# Fitting a minibinder to threonine–tRNA ligase

The starting design is a 76-residue minibinder built from strands and loops, modelled against a threonine–tRNA ligase sequence from the Terrabacteria group, possibly a single domain of the enzyme.

Target: MPDHRKLGRELGLFDTDPLIGAGLPYWLPDGATVRHTLEEYIRAAERRAGYRHVYSPVLGKRELYELSGHWQHYSDDMFPPMDLGSEDLGSEQVVLRPSLCPHHAVIYRSRAHSYRELPLRMAELGGMYRSELSGVLGGLTRVRAIQLNDAHIFCTLDQVADEAGRPWR

Starting design: GEVVILNPFRLNLNIHELYRDEDGKVFLVLPMSSGDDDDDDDDDLMIFEYDKEDGVLRQRRSDDGDDDVELVIELR

Predicted structure:
Amino acid sequence: MPDHRKLGRELGLFDTDPLIGAGLPYWLPDGATVRHTLEEYIRAAERRAGYRHVYSPVLGKRELYELSGHWQHYSDDMFPPMDLGSEDLGSEQVVLRPSLCPHHAVIYRSRAHSYRELPLRMAELGGMYRSELSGVLGGLTRVRAIQLNDAHIFCTLDQVADEAGRPWR
Amino acid sequence: GEVVILNPFRLNLNIHELYRDEDGKVFLVLPMSSGDDDDDDDDDLMIFEYDKEDGVLRQRRSDDGDDDVELVIELR
């Protein structure tokens, strides 16, 4: 298999640096153009399909992931939690999110919704982080900082079959 | 009524394959998953030819028939 990293560097698309760290690539100008082009294409397609776009932070409190069940799923794949502070309050811990779903669920419940306004389609071009072992990292194939387009649909059980079968083109 | 959350697709912009074919053409491979959170990212692949000289990404797309439609996206 061709060396994905060598080709990315040769084409001026992406590279890594030891001071930034393994599994944390950056996009060079031509690569950023490719990425932006894909992101705009995806945004337009999702807008035509009725998605509303959001942006949410890459940090969240540990409790959010424990309540959603994501902590049990991802704890071996997450970066260690970070302590925010410790004065007279109990220490709060935040995590680099391994998934966007808990944040999207919080955004959804931030407003009252009538069941008649469902399905509600939500998408985000955002980041998440996973602690990969250094021996499996390479190029853009296995990374610790993951940039993605992620989409969620909030719907009733009656709507599942229609919503679950939708590719966009 | 109960509200359910579906994850219809996820497109990973960082995890994709980059390769050059025998003709020197460069391709980007973006895995896209659909449905459940189970990782069958290999079920659907989006493959784009990266053509820096013409300033486009190209993808063959199926229409209601054979693969006779080509998507061309201008690099911006």

Binder V4, L6, F9, L11 and L13 form backbone hydrogen bonds along the target strand running from Q147 to C155. Later binder strands cover the helical face bearing target V34, T37, L38 and Y41, while binder L18, R20 and V26 meet the target's N-terminal region.

All structures and binding changes here are computed from predicted interfaces; none is measured. Each round applies edits to the incumbent, the best design so far. Edits always name binder residues.

## Round 1: Y50T, E74D, L75P

Binder Y50 rests against target L13 and V34, E74 grazes target T37, and L75 covers target T33, V34 and T37. The modelled interaction gets much weaker, and the variant cannot be placed reliably. Shrinking the aromatic ring and introducing a rigid proline may both undermine the helical contact, but their effects cannot be separated.

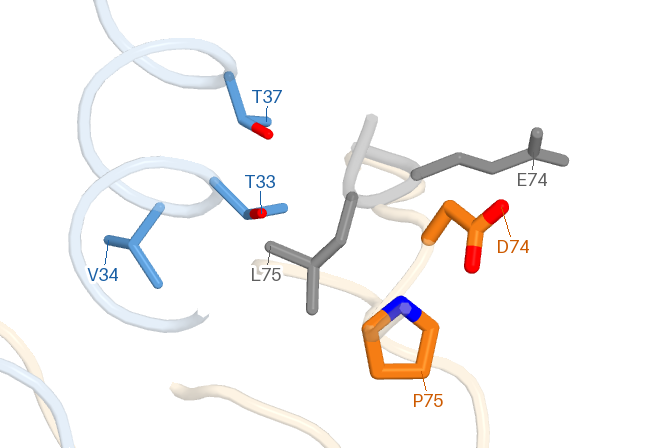
L75P and E74D laid onto the earlier pose near target T33, V34 and T37, with old side chains gray, new ones orange and target residues blue. Dashes in these pictures mark polar contacts in a single prediction; a bond that most other predictions lack is treated as absent in the text.

## Round 2: V3I, F9V

Binder V3 touches target Y108 and F154. Binder F9 lies among target E46, Y51, A151 and W168, bonding to the A151 backbone. Predicted binding is essentially unchanged. Isoleucine keeps the same partners, while V9 retains the backbone bond and meets target P167 and W168. The large ring appears dispensable.

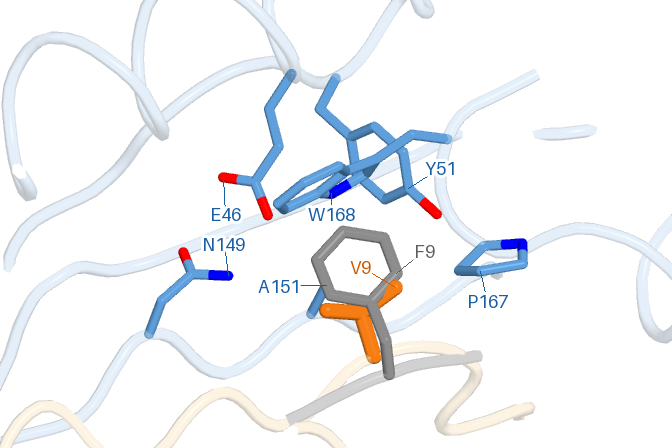
F9V among target E46, Y51, A151, P167 and W168.

## Round 3: L11K, L28Q, D63A

Binder L11 leans on target I42 and pairs with the N149 backbone. Binder L28 brushes target V34, and D63 has no lasting contact. The predicted effect is strongly negative, with no trustworthy binding pose. Placing a charge beside I42 could be costly, as could making position 28 polar.

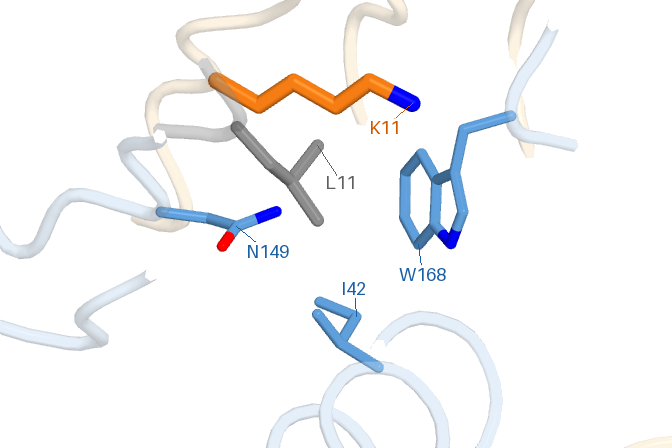
L11K near target I42, N149 and W168.

## Round 4: F9V, R76Q

Binder F9 contacts target E46, Y51, A151 and W168, while R76 bonds through its backbone to target T37. The modelled interaction holds steady. Both backbone bonds survive, and V9 still touches target W168. A bond made by the main chain can plausibly outlast a side-chain swap.

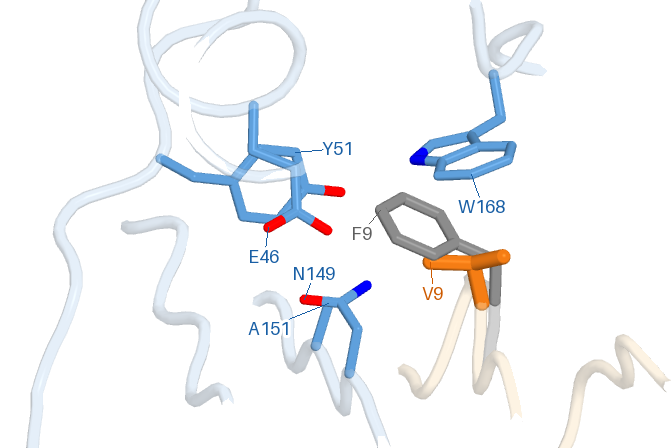
F9V beside target A151 and W168.

## Round 5: V4F, Y19A, L57G

Binder V4 pairs with target C155 and touches L157, Y19 skims target L7, and L57 sits against target T37 and L38. These edits are predicted to impair binding severely. F4 keeps its backbone bond and meets target T156, L157 and V160, but G57 loses L38 and only grazes T37. Glycine removes a hydrophobic contact and may loosen its strand, although the other edits could contribute.

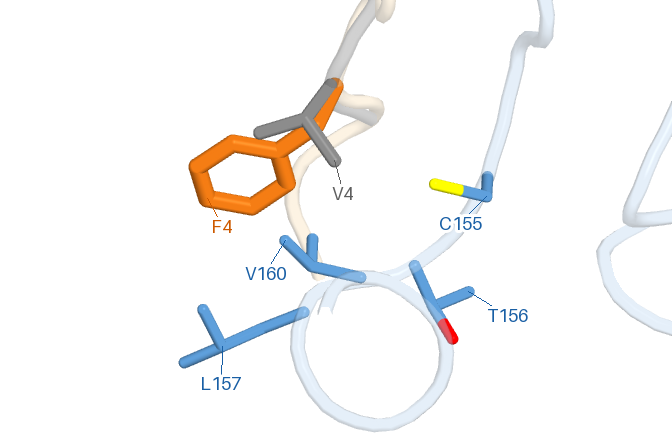
V4F near target C155, T156, L157 and V160.

## Round 6: V3I, F9Q

Binder V3 lies against target Y108 and F154, and F9 against target E46, Y51, A151 and W168. The predicted effect is neutral. I3 preserves its contacts. Q9 keeps the A151 backbone bond, touches target P167 and hydrogen-bonds to W168. Position 9 evidently accepts a polar side chain too, perhaps because strand pairing does most of its work.

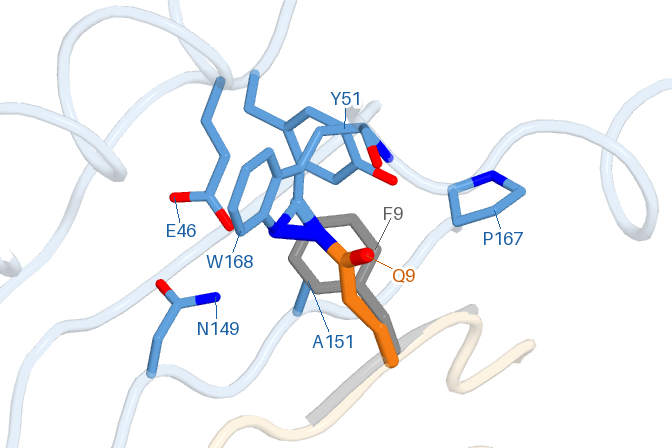
F9Q near target A151, P167 and W168.

## Round 7: G1N, Y19K, Y50I

Binder G1 bonds through its backbone to target Y115, Y19 lightly touches target L7, and Y50 spans target L13 and V34. The modelled interaction gets weaker. N1 keeps its bond and K19 remains peripheral, but I50 reaches only V34, and binder L30 loses target L38. Tyrosine may bridge this surface better than a shorter side chain, though no round isolates that edit.

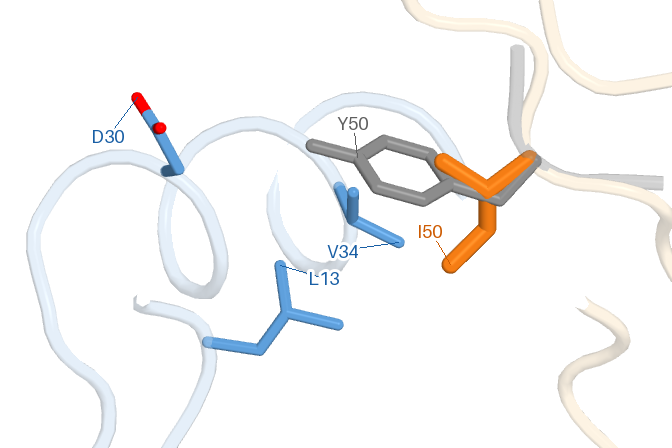
Y50I near target L13, D30 and V34.

## Round 8: I5F, R61E

Binder I5 nestles against target H152 and F154, and R61 hydrogen-bonds to target Y41. Predicted binding stays about level. F5 additionally reaches target C101, while E61 trades the Y41 bond for a salt bridge to target R169. Position 5 seems to have spare room, but the added contacts bring no net benefit.

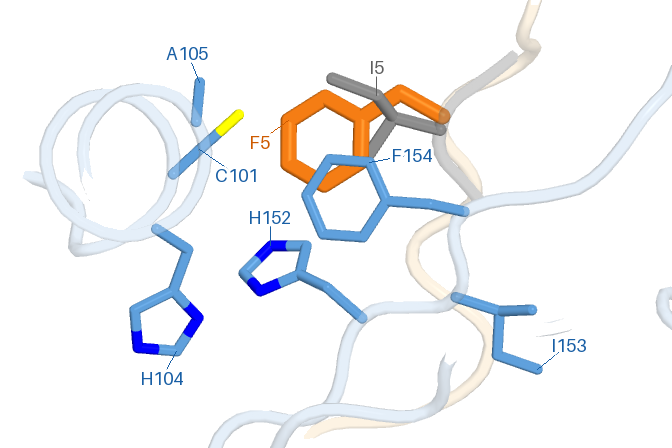
I5F near target C101, H152 and F154.

## Round 9: G1M, I15N, E74Y

Binder G1 bonds to target Y115, I15 brushes target L140 and T141, and E74 skims target T37. The predicted effect is large and negative. M1 adds contact with target Y115 and T156, N15 settles against target T141, and Y74 grazes target T33. Binder V26 loses target L11, and binder Y50 shifts from target L13 to L11. These modest rearrangements do not explain so large a drop.

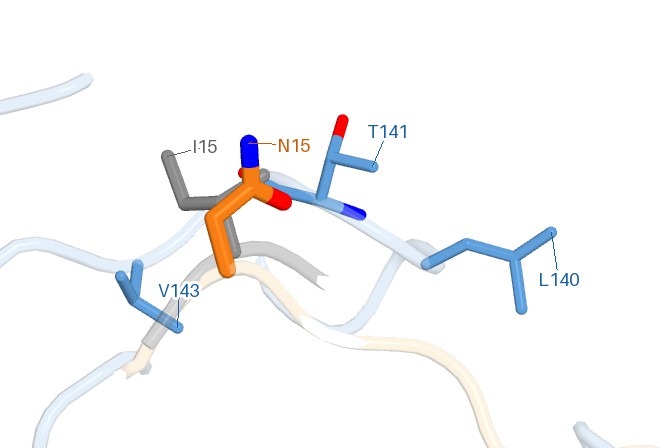
I15N near target L140, T141 and V143.

## Round 10: L6M, D63W

Binder L6 pairs with the target I153 backbone and fits among C155, V160, E163 and A164. Binder D63 has no persistent partner. The modelled interaction is about as strong as before. Methionine, also flexible and hydrophobic, reproduces leucine's contacts, and W63 stays clear of the target.

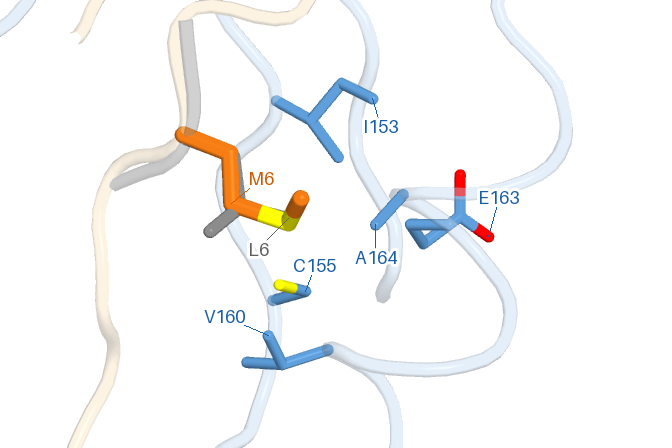
L6M among target I153, C155, V160, E163 and A164.

## Round 11: R20N, L28Q

Binder R20 lies along target L7, and L28 just reaches target V34. The pair is predicted to impair binding greatly, and the binder's placement becomes uncertain. L28Q also featured in round 3, which likewise gave no reliable pose. Leucine there may support the binder's fold, but the accompanying edits remain possible causes.

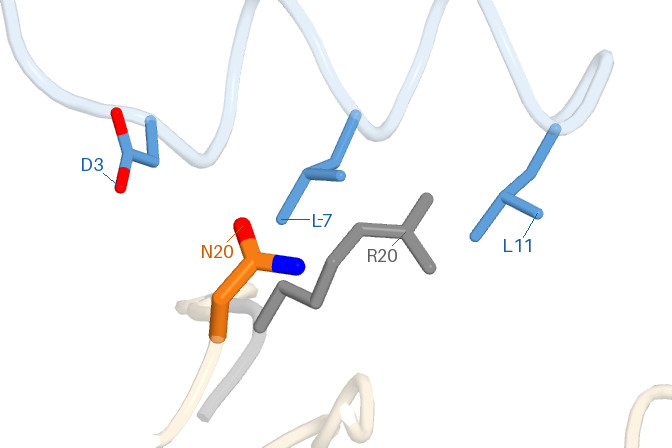
R20N near target D3, L7 and L11.

## Round 12: H16S, E74P

Binder H16 makes light contact with target H4 and T141, as E74 does with target T37. No appreciable change in binding is predicted. S16 and P74 keep those glancing contacts. Both positions seem permissive, suggesting that position 74 was not the main problem in rounds 1 and 9.

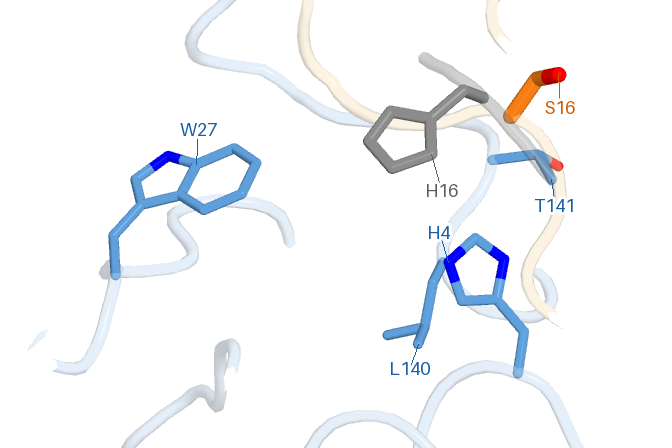
H16S near target H4, W27, L140 and T141.

## Round 13: V4L, L6Y

Binder V4 and L6 pair with target C155 and I153, respectively, their side chains facing the patch around target L157, V160 and A164. The modelled interaction weakens. Both backbone bonds disappear: L4 now touches target H152 and F154, and Y6 touches H152. The strand appears to have slipped out of alignment, perhaps because these larger side chains cannot fit together.

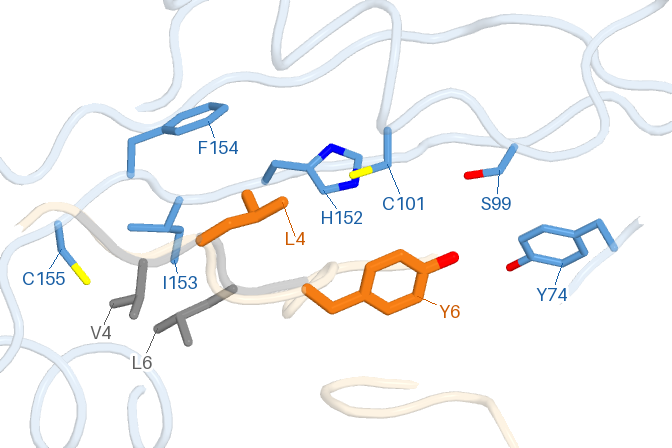
L6Y and V4L near target H152, I153, F154 and C155.

## Round 14: F9V, L11I, L45F

Binder F9 contacts target E46, Y51, A151 and W168. Binder L11 touches target I42 and pairs with N149, while L45 has no stable contact. The edits are predicted to improve binding, and all three pass into the new incumbent.

V9 and I11 keep their backbone bonds and both touch target W168, with I11 retaining I42. F45 remains off the interface, though neighbouring binder M46 gains target Y41. Valine and isoleucine branch close to the backbone and favor strands, which may steady the pairing. F9V appeared neutral earlier, so the gain could come from either other edit or from the combination.

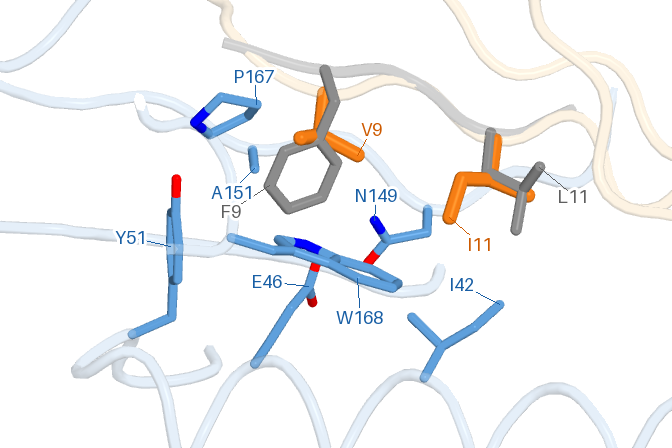
F9V and L11I near target I42, N149, A151, P167 and W168.

## Round 15: L18V, L71F, L75P

Binder L18 bonds to target H4 and touches target L7, L11, L13 and F14. Binder L71 rests on target Y41, and L75 on target T33, V34 and T37. The predicted effect is negative, so the round 14 design stays.

V18 loses target L11 and L13. F71 adds target T37, but P75 lifts away, binder I73 loses T37 and Y41, and binder R76 loses its T37 bond. Reduced coverage of both patches probably contributes, consistent with the suspicion about L75P in round 1.

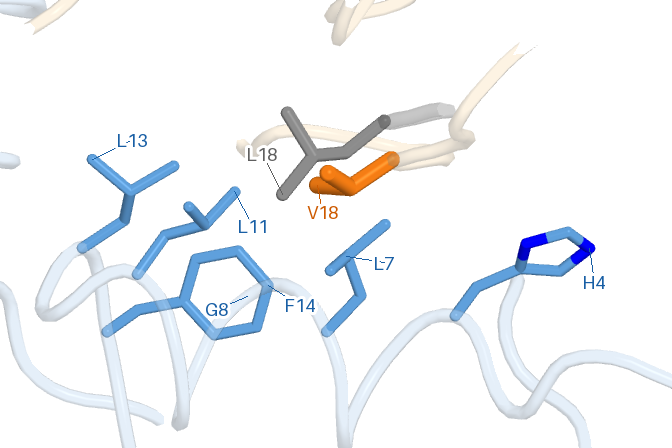
L18V near target H4, L7, L11, L13 and F14.

## Round 16: E2K, R10Q

Binder E2 hydrogen-bonds to target Y115. Binder R10 touches target L148 and forms a salt bridge with D150, but also lies near positively charged target R130. Predicted binding hardly moves. K2 makes only glancing contacts, while Q10 hydrogen-bonds to D150. Relief from repulsion by R130 may offset the lost salt bridge.

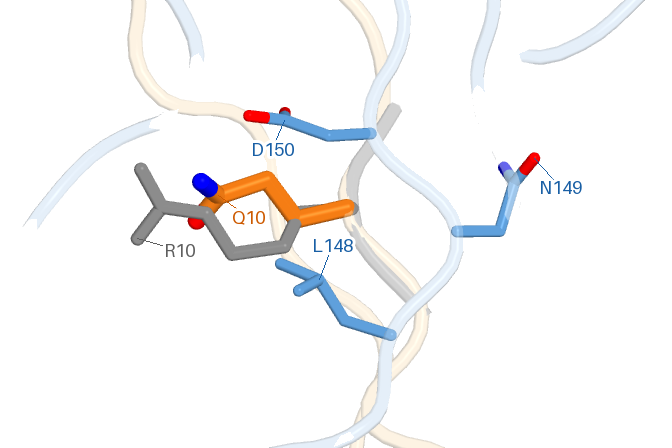
R10Q beside target L148, N149 and D150.

## Round 17: I5V, L6F

Binder I5 touches target H152 and F154, while L6 pairs with target I153 and contacts C155 and E163. The modelled interaction is little changed. V5 retains its partners, and F6 keeps the backbone bond while adding side-chain contact with target I153 and A164. An aromatic ring therefore fits here, suggesting that round 13 reflected tyrosine's hydroxyl, V4L or their combination.

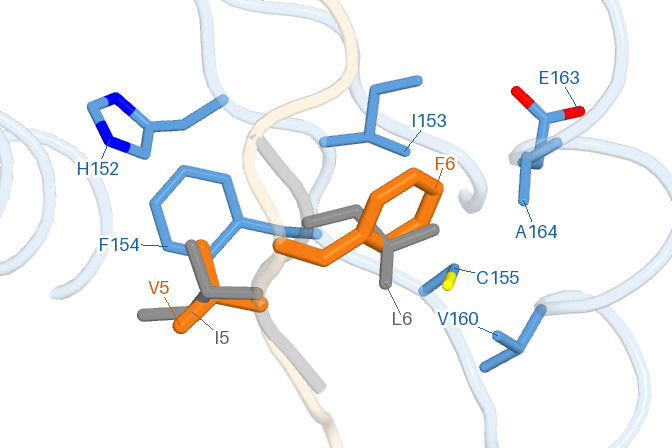
L6F and I5V near target H152, I153, F154, C155 and A164.

## Round 18: P31L, Q59E

Binder P31 has no sustained target contact, and Q59 grazes target Y41. The modelled interaction gets stronger, and both edits are carried forward.

E59 forms a salt bridge with target R169, and binder M46 moves from target Y41 to W168. L31 stays off the interface, but replacing proline restores a backbone hydrogen-bond donor and could regularize its strand. Either edit may be responsible, especially as a bridge to R169 came with no net gain in round 8.

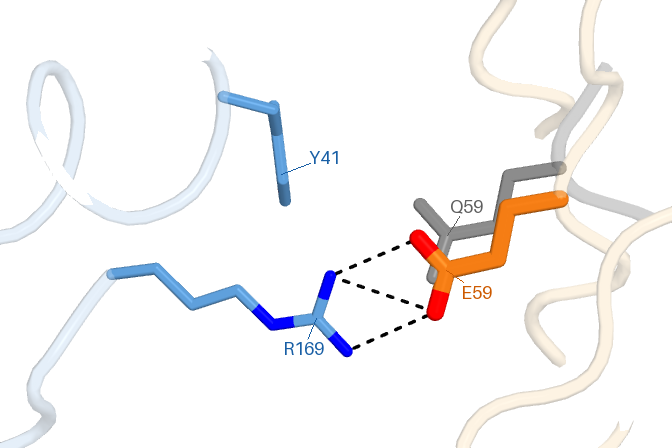
Q59E near target Y41 and R169.

## What this target wants from a binder

The round 18 design is the best overall. It carries F9V, L11I, P31L, L45F and Q59E, has a confidently modelled interface, and is predicted to bind better than the start.

Final design: GEVVILNPVRINLNIHELYRDEDGKVFLVLLMSSGDDDDDDDDDFMIFEYDKEDGVLRERRSDDGDDDVELVIELR

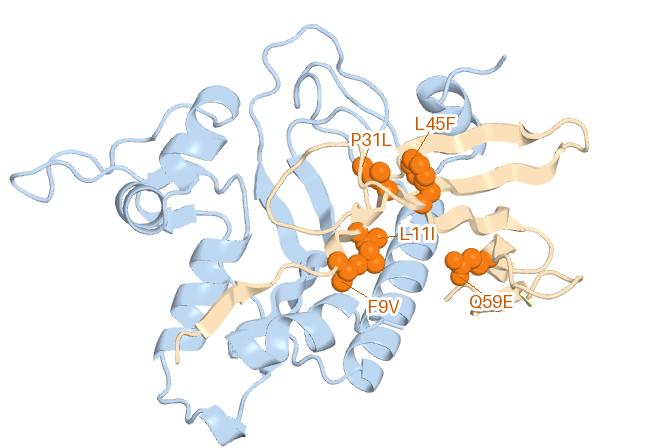
The final complex, with the target pale blue, the binder pale orange and side chains that differ from the start as orange spheres.

The predictions favor continuous backbone pairing between binder positions 4, 6, 9, 11 and 13 and the target's Q147–C155 strand. Valine suits binder position 4, and leucine, methionine or phenylalanine fits at 6. Positions 3 and 5 accept several hydrophobic side chains. Position 9 is tolerant, while 11 appears best kept hydrophobic, with isoleucine reaching target I42 and W168.

They also favor broad hydrophobic coverage elsewhere: binder L18 against the target's N-terminal region, Y50 across target L13 and V34, and L57, I73 and L75 along the helix bearing target T37. Glutamate at binder position 59 complements target R169.

Changes to avoid, with the caveat that each was tested alongside others, are larger side chains at binder position 4, tyrosine at 6, lysine at 11, glutamine at 28, proline at 75, and smaller side chains at 18, 50 or 57. Extra contacts often leave predicted binding unchanged, so the predictions favor preserving the paired strand and its surrounding hydrophobic contacts first.